# Mutating a minibinder against a Cellulophaga bacterial repeat domain-containing protein

Target sequence: MKKIAFILFLSFLSINVFPNTNINTVSSGVFDDFALTITATNGAVLKLIGNEETDQNSFQSGEVVRLVTRPAVGYKFSHWTGDVSGNRLIADVVMTGNKTVTAVFEKDY

Starting binder, 70 residues: MKVTAYIEEDRGGRGNILNVEVEDDNGKRKYYFVELKTRRPFTEEQLLELAERAIASESNLEIPDLEALQ

Computed backbone of the complex, before any changes:
């Protein structure tokens, strides 16, 4: 089944996202950070904290990182290997140590 | 504000997932997911409604089938 992607300009959808800058300055402990290593061929993996994408490759102990796949054109998600397994499109990783995850994509006929 | 939405087959799940990406005017992106609990196709209008619901709720959603949209 081909993916259908469309871009919408929802000018009438006024989501008031005013950041509440209650500045809780969190200079967090780098010593307890764990590395998350992601490998993907014929696709990509996005890392989310909550609902927002992050570029981080290190996370504090106990942080939950949501992994979301973005297959390349002509490919589809197959499964996860490494510290995550299974074939659900979305995987949550609890950072309890260094983690290595591979997303496997296959040709979409 | 830009909204991108598309269906993806969730082979390990009970149905498809509607991916919803929202990009604000500053380039900040948020992601929402609607678990549809069916593999039946949805019209573009139905997908837009589901995307709007996910954005308005600021949460991921589960929708068992098309009848839940009525």
């Amino acid at each position: 089944m081909k993916k259908i992607a469309f871009i919408l300009f929802l000018s009438f959808l006024s989501i008031n996202v005013f950041p509440n800058t209650n500045i809780n300055t969190v200079s967090s402990g780098v010593f307890d950070d764990f590395a998350l290593t992601i490998t993907a061929t014929n696709g990509a993996v996005l890392k989310l904290i909550g609902n927002e994408e992050t570029d981080q490759n290190s996370f504090q102990s106990g942080e939950v990182v949501r992994l979301v796949t973005r297959p390349a054109v002509g490919y589809k998600f197959s499964h996860w290997t490494g510290d995550v397994s299974g074939n659900r499109l979305i995987a949550d990783v609890v950072m309890t140590g260094n983690k290595t995850v591979t997303a496997v994509f296959e040709k979409d006929y | 504000m830009k909204v991108t939405a598309y269906i993806e087959e969730d082979r390990g799940g009970r149905g498809n997932i509607l991916n919803v990406e929202v990009e604000d005017d500053n380039g900040k992106r948020k992601y929402y997911f609607v678990e549809l609990k069916t593999r039946r196709p949805f019209t573009e209008e139905q997908l837009l409604e589901l995307a709007e619901r996910a954005i308005a709720s600021e949460s991921n959603l589960e929708i068992p089938d098309l009848e839940a949209l009525q």

The target site combined hydrophobic residues (L46, L48, V68, L89, I90), arginines (R66, R70, R88) and a polar loop (N51, E52, E53). The binder met it mainly with three strands and the loop after strand 1. Below, target residues are always identified as such, and all others are the binder's.

All structures and outcomes were computed, not measured, with each mutation judged by how a model rated the predicted interface. Each variant was made from the incumbent, the best design up to that point.

## E8->L

E8, in strand 1, lay against target L89. With leucine there, predicted binding was sharply reduced. The model could not place the binder reliably, so no contacts were available to explain the loss.

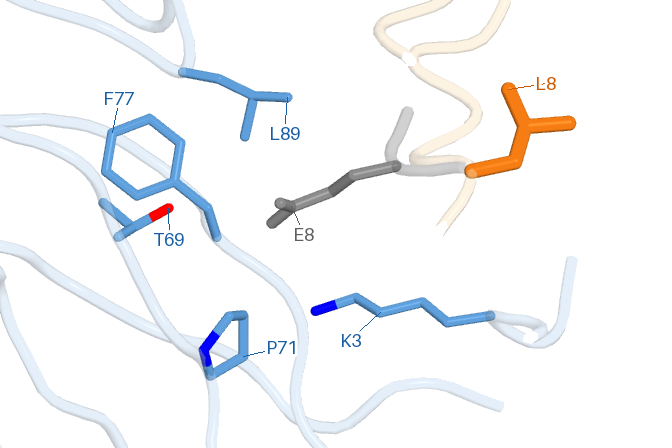
E8->L laid onto the earlier pose near target P71, F77 and L89, with the old side chain gray, the new one orange and target residues blue. Each close-up shows one of several predicted models, with close polar atoms joined by dashes; the discussion ignores those that don't recur across predictions.

## Y6->F

Y6, in strand 1, touched target K3 and hydrogen-bonded to target R70. Removing its hydroxyl improved predicted binding, and this variant became the incumbent. The pose shifted, and F6 rested against target R70. An aromatic ring can lie along an arginine, which may have suited this spot better than a hydrogen bond.

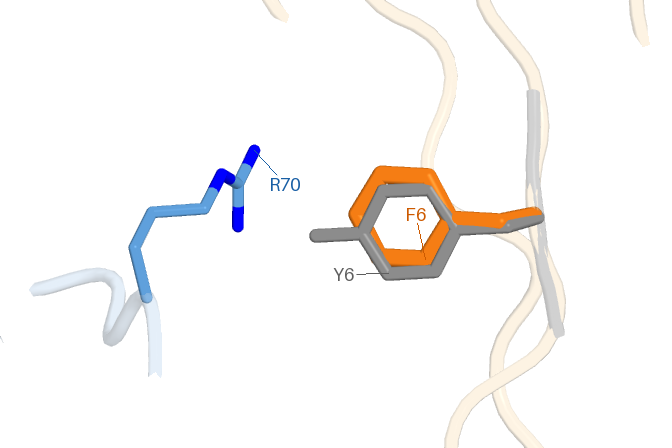
Y6->F beside target R70, with the old binder laid onto the new pose.

## F33->W

F33, in strand 3, contacted target L48, V68 and I90. Tryptophan was predicted to weaken binding and was not kept. W33 touched target R66 and I90. Elsewhere, Y31 met target R70 but lost its hydrogen bond to target E53, which formed a backbone hydrogen bond and a salt bridge with R29. The larger ring may have pushed the strand out of place.

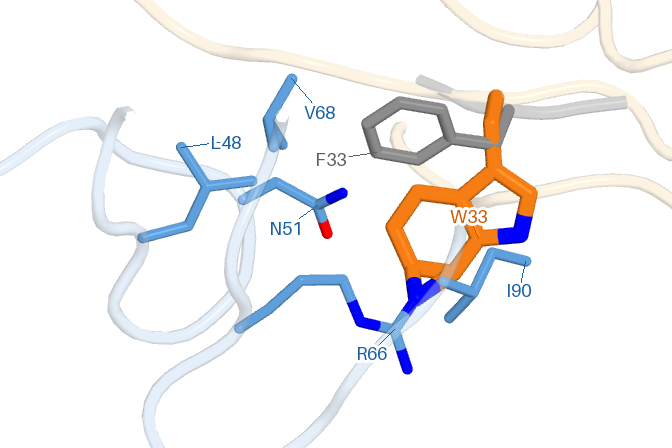
F33->W among target L48, R66, V68 and I90.

## D10->K

Loop residue D10 nestled against target R88 and L89, forming a salt bridge with the arginine and a hydrogen bond with the leucine's backbone. Predicted affinity was far lower with lysine, and the incumbent stood. No reliable pose emerged, plausibly because the reversed charge repelled target R88 and could not accept the hydrogen bond.

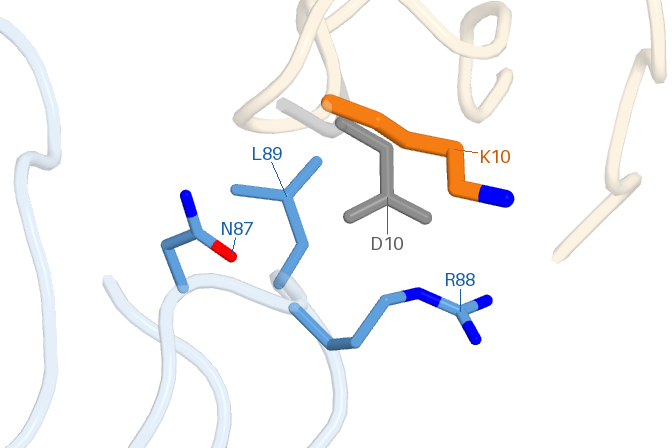
D10->K laid onto the earlier pose near target N87, R88 and L89.

## R11->P

R11, in the same loop, formed a salt bridge with target E106 but sat near the like charge of target K76. Proline left predicted binding essentially unchanged, so R11 stayed. P11 touched target F77 and N87, Y31 settled against target E53, and G12 lost a hydrogen bond to target N87. Gains and losses may have cancelled.

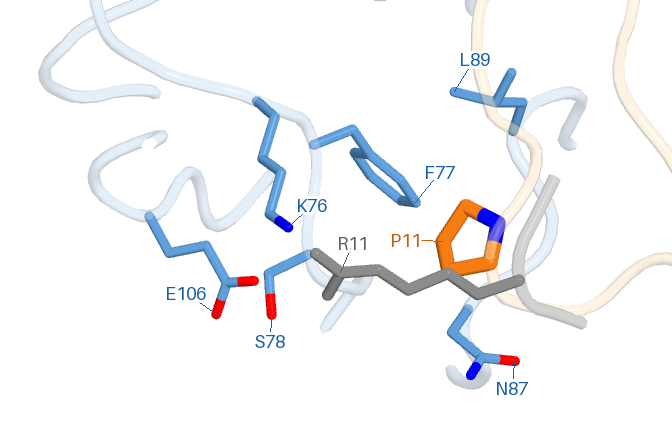
R11->P among target K76, F77, N87 and E106.

## G12->E

The backbone of loop residue G12 hydrogen-bonded to target N87. Glutamate greatly reduced predicted binding and was discarded. In a shifted pose, E12 touched target N87 without those bonds. Glycine allows backbone shapes that other residues resist, and the loop probably relied on one.

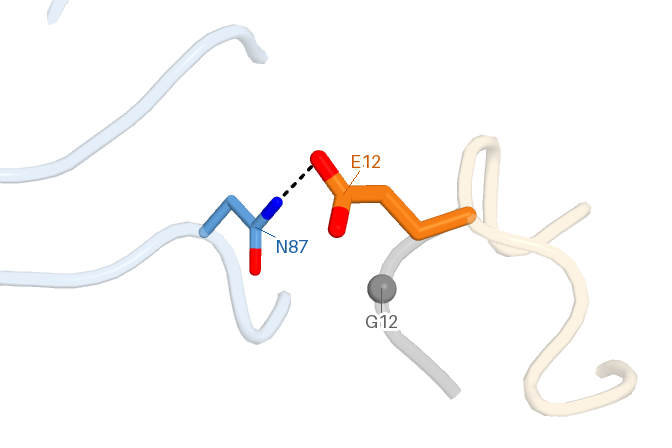
G12->E beside target N87, with the old binder laid onto the new pose.

## N19->F/E21->D/R29->K

In strand 2, N19 grazed target R70 and E21 formed a salt bridge with it. R29, in strand 3, only brushed target N51, E52 and E53. Together the mutations were predicted to strengthen binding, and all three entered the incumbent.

F19 lay across target V68, R70, L89 and I90, while D21 kept the salt bridge and K29 remained peripheral. Y31 gained contact with target E53, and N60 hydrogen-bonded to target N51. E8 left target L89, and F33 left target L48 and V68. Covering the hydrophobic patch with F19 is a plausible explanation, but no variant isolated that mutation.

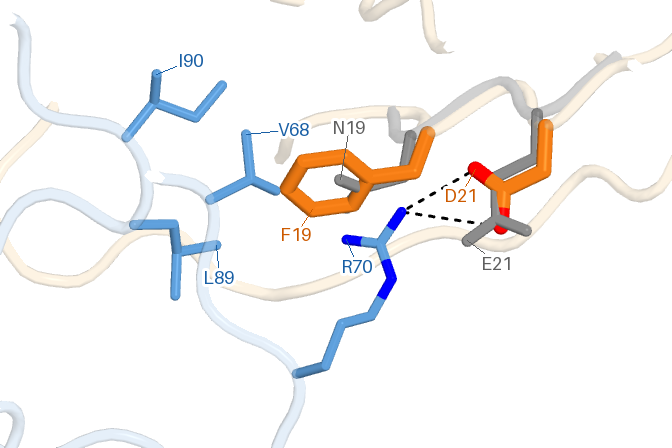
N19->F/E21->D with target V68, R70, L89 and I90.

## G13->S/K29->G/Y31->A

Loop residue G13 scarcely reached target R88, and K29 skimmed the target's polar loop. Y31, in strand 3, lay against target L46, L48 and E53, hydrogen-bonded to the last, and bonded through its backbone to target N51. Predicted affinity was lower, and the variant was dropped.

A31 kept the backbone bonds and the contact with target L48 but lost the rest. S13 touched target R88, and G29 paired with the backbone of target E53. Losing the tyrosine may have outweighed these additions, though glycine could also have loosened the strand.

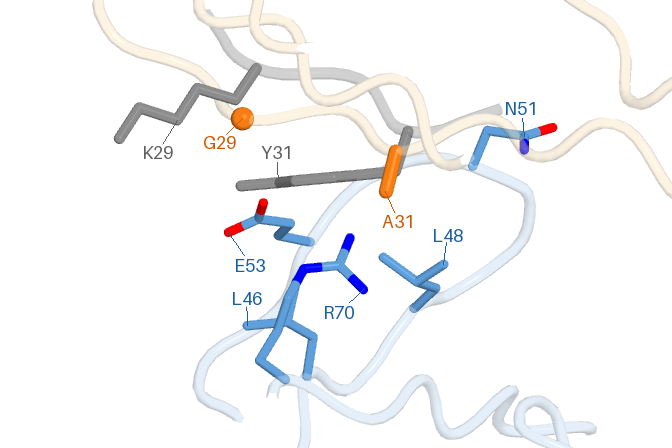
K29->G/Y31->A with target L46, L48, N51 and E53.

## D10->M/G12->D/K28->Y

D10 and strand 3 residue K28 formed salt bridges with target R88 and E52 respectively, and G12 bonded to the backbone of target N87. This combination was predicted to weaken binding severely and was rejected. The binder shifted, leaving M10 just grazing target L89, and D12 and Y28 without stable partners. Any of the lost polar contacts could have contributed.

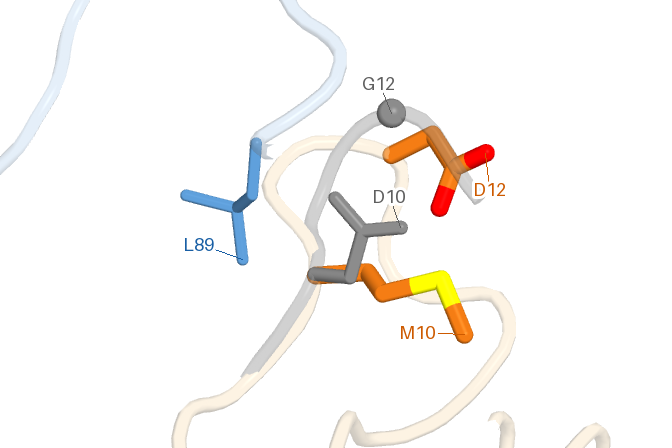
D10->M/G12->D near target L89, with the old binder laid onto the new pose.

## F6->Y/G12->T/Y31->S

F6 rested on target R70, G12 bonded to target N87, and Y31 covered target L46, L48 and E53. Predicted binding was much reduced, leaving the incumbent in place.

In the altered pose, Y6 and S31 hydrogen-bonded to target R70, and K29 paired with the backbone of target E53. However, S31 no longer reached target L46 or E53, T12 hardly met target N87, and D10 lost its hold on target L89. The new bonds apparently could not offset a dislodged loop and a missing ring.

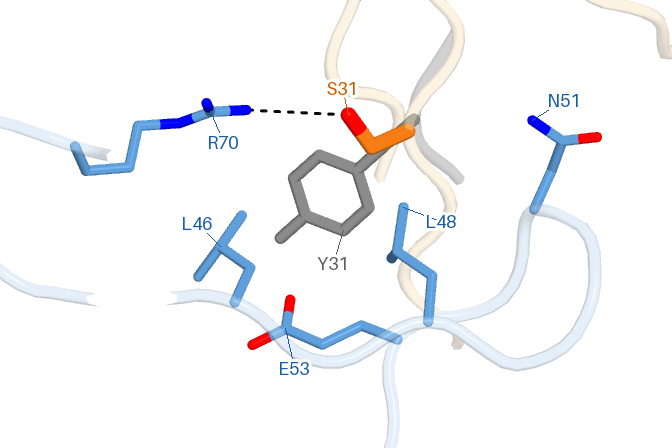
Y31->S with target L46, L48, N51, E53 and R70.

## K29->H

K29 made only glancing contact with target N51, E52 and E53. Histidine gave far lower predicted affinity and was not adopted. H29 formed a backbone hydrogen bond with target E53, while D21 lost its salt bridge to target R70. That loss may have mattered, but the contacts do not readily explain so large a drop.

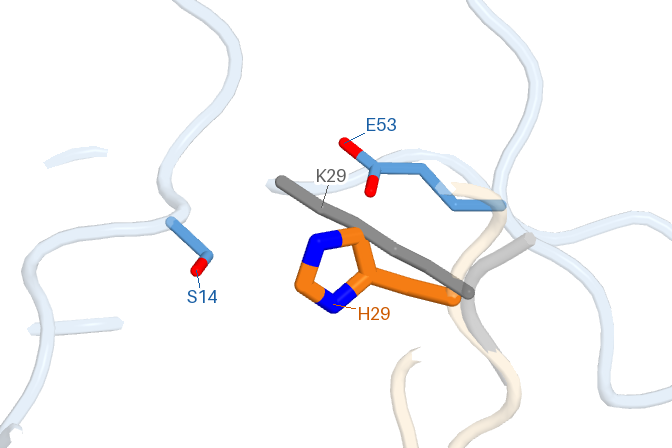
K29->H near target S14 and E53, with the old binder laid onto the new pose.

## G12->L/Y31->N/N60->Q

G12 bonded to target N87, Y31 lay over target L46, L48 and E53, and loop residue N60 hydrogen-bonded to target N51. Predicted binding was greatly reduced, and the incumbent remained. The model found no trustworthy pose. The result resembled earlier losses involving G12 or Y31, although it could not be assigned to one mutation.

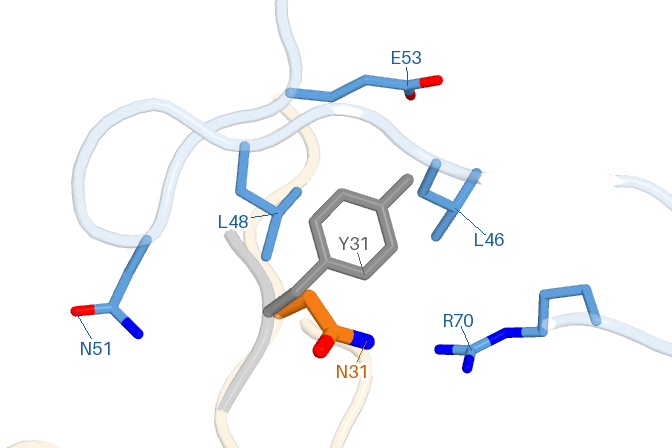
Y31->N laid onto the earlier pose near target L46, L48, N51 and E53.

## K30->L

K30, in strand 3, leaned on target E52. Predicted affinity was about the same with leucine, so lysine was retained. L30 made the same contact, suggesting that the side chain's nonpolar portion was sufficient here.

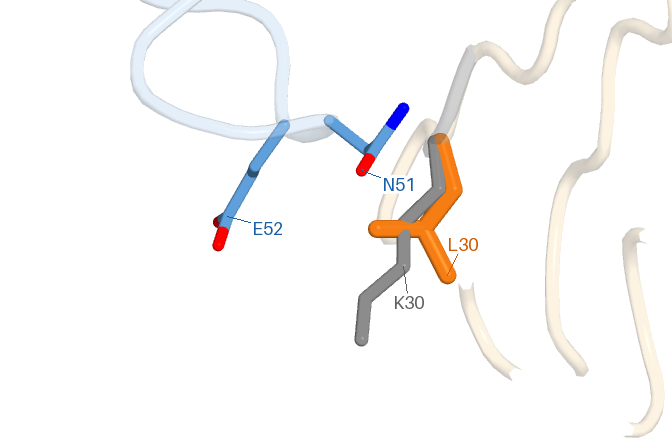
K30->L near target N51 and E52, with the old binder laid onto the new pose.

## F6->Y

F6 lay against target R70. Restoring the starting tyrosine reduced predicted binding, and F6 stayed. Y6 touched and hydrogen-bonded to target R70, but F19 lost contact with that arginine. The hydroxyl may have held it in a less favorable position, consistent with the earlier Y6->F result.

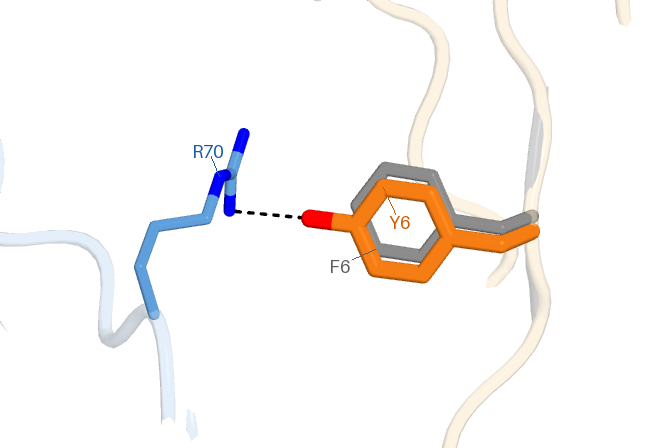
F6->Y beside target R70.

## D10->P

D10 engaged both the charge of target R88 and the backbone of target L89. Proline was predicted to weaken binding drastically and was set aside. P10 merely touched target L89. R11 gained a backbone hydrogen bond to target N87, while G12 lost its own. As in the other D10 variants, removing the carboxylate probably cost the loop an anchor.

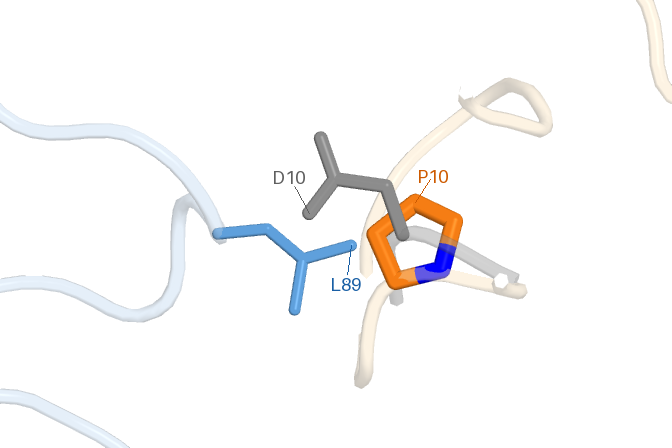
D10->P beside target L89, with the old binder laid onto the new pose.

## F6->E/Y31->S/N60->Q

F6 contacted target R70, Y31 covered target L46, L48 and E53, and N60 bonded to target N51. Predicted affinity was much lower, so none of the mutations was carried forward. No dependable pose resulted. Removing two aromatic rings may have stripped away too much packing, but the separate effects were unresolved.

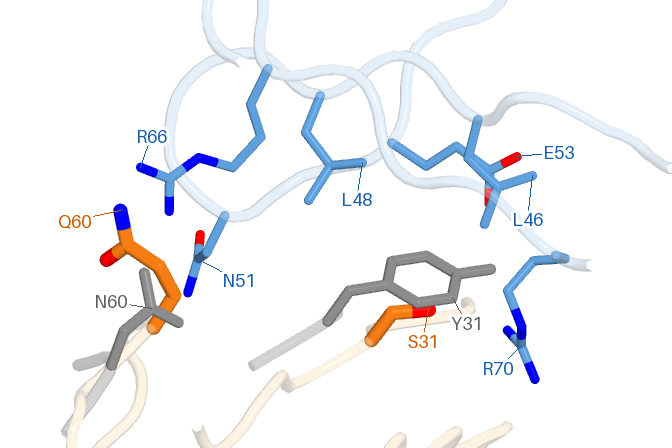
Y31->S/N60->Q with target L46, L48, N51 and E53.

## F33->S

In the incumbent, F33 touched target R66 and I90. Serine improved predicted binding, and the variant became the incumbent. S33 only brushed those residues, so new contacts did not explain the gain. With F19 covering target V68 and I90, a bulky neighbor may have been unnecessary or crowding, which would also fit the earlier loss with tryptophan.

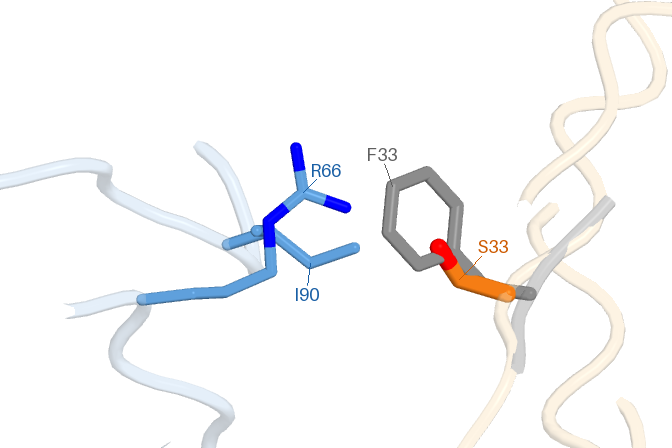
F33->S near target R66 and I90.

## The resulting design

Best binder sequence: MKVTAFIEEDRGGRGNILFVDVEDDNGKKKYYSVELKTRRPFTEEQLLELAERAIASESNLEIPDLEALQ

This design carried Y6->F/N19->F/E21->D/R29->K/F33->S. Its predicted binding was greatly improved over the start, and its interface was modelled with confidence.

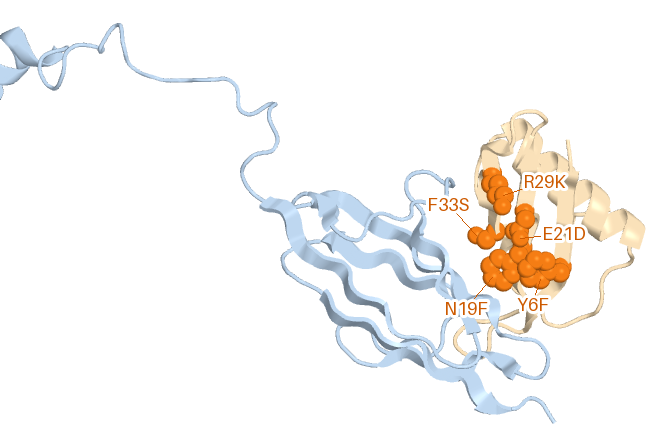
The final complex, with the target pale blue, the binder pale orange and side chains that differ from the start as orange spheres.

## What this target wants from a binder

The predictions favored a loop with aspartate at position 10, engaging target R88 and L89, and glycine at 12, bonding to target N87. In strand 3 they favored tyrosine at 31, covering target L46 and L48 and hydrogen-bonding to target E53. Every variant that replaced one of these had lower predicted affinity, although Y31 was never mutated alone.

Around target R70, the favored arrangement was phenylalanine at 6 and 19 with aspartate at 21, the latter two supported only jointly with K29. F19 and I17 covered target L89 and I90, and in that setting a small serine was preferred to phenylalanine at 33. Positions 11 and 30 tolerated proline and leucine respectively.

The predictions argued against tyrosine at 6, leucine at 8, histidine at 29 and extra bulk at 33. They also gave no reason to chase added hydrogen bonds to target R70 or the backbone of target E53, since these repeatedly appeared in variants with reduced predicted binding.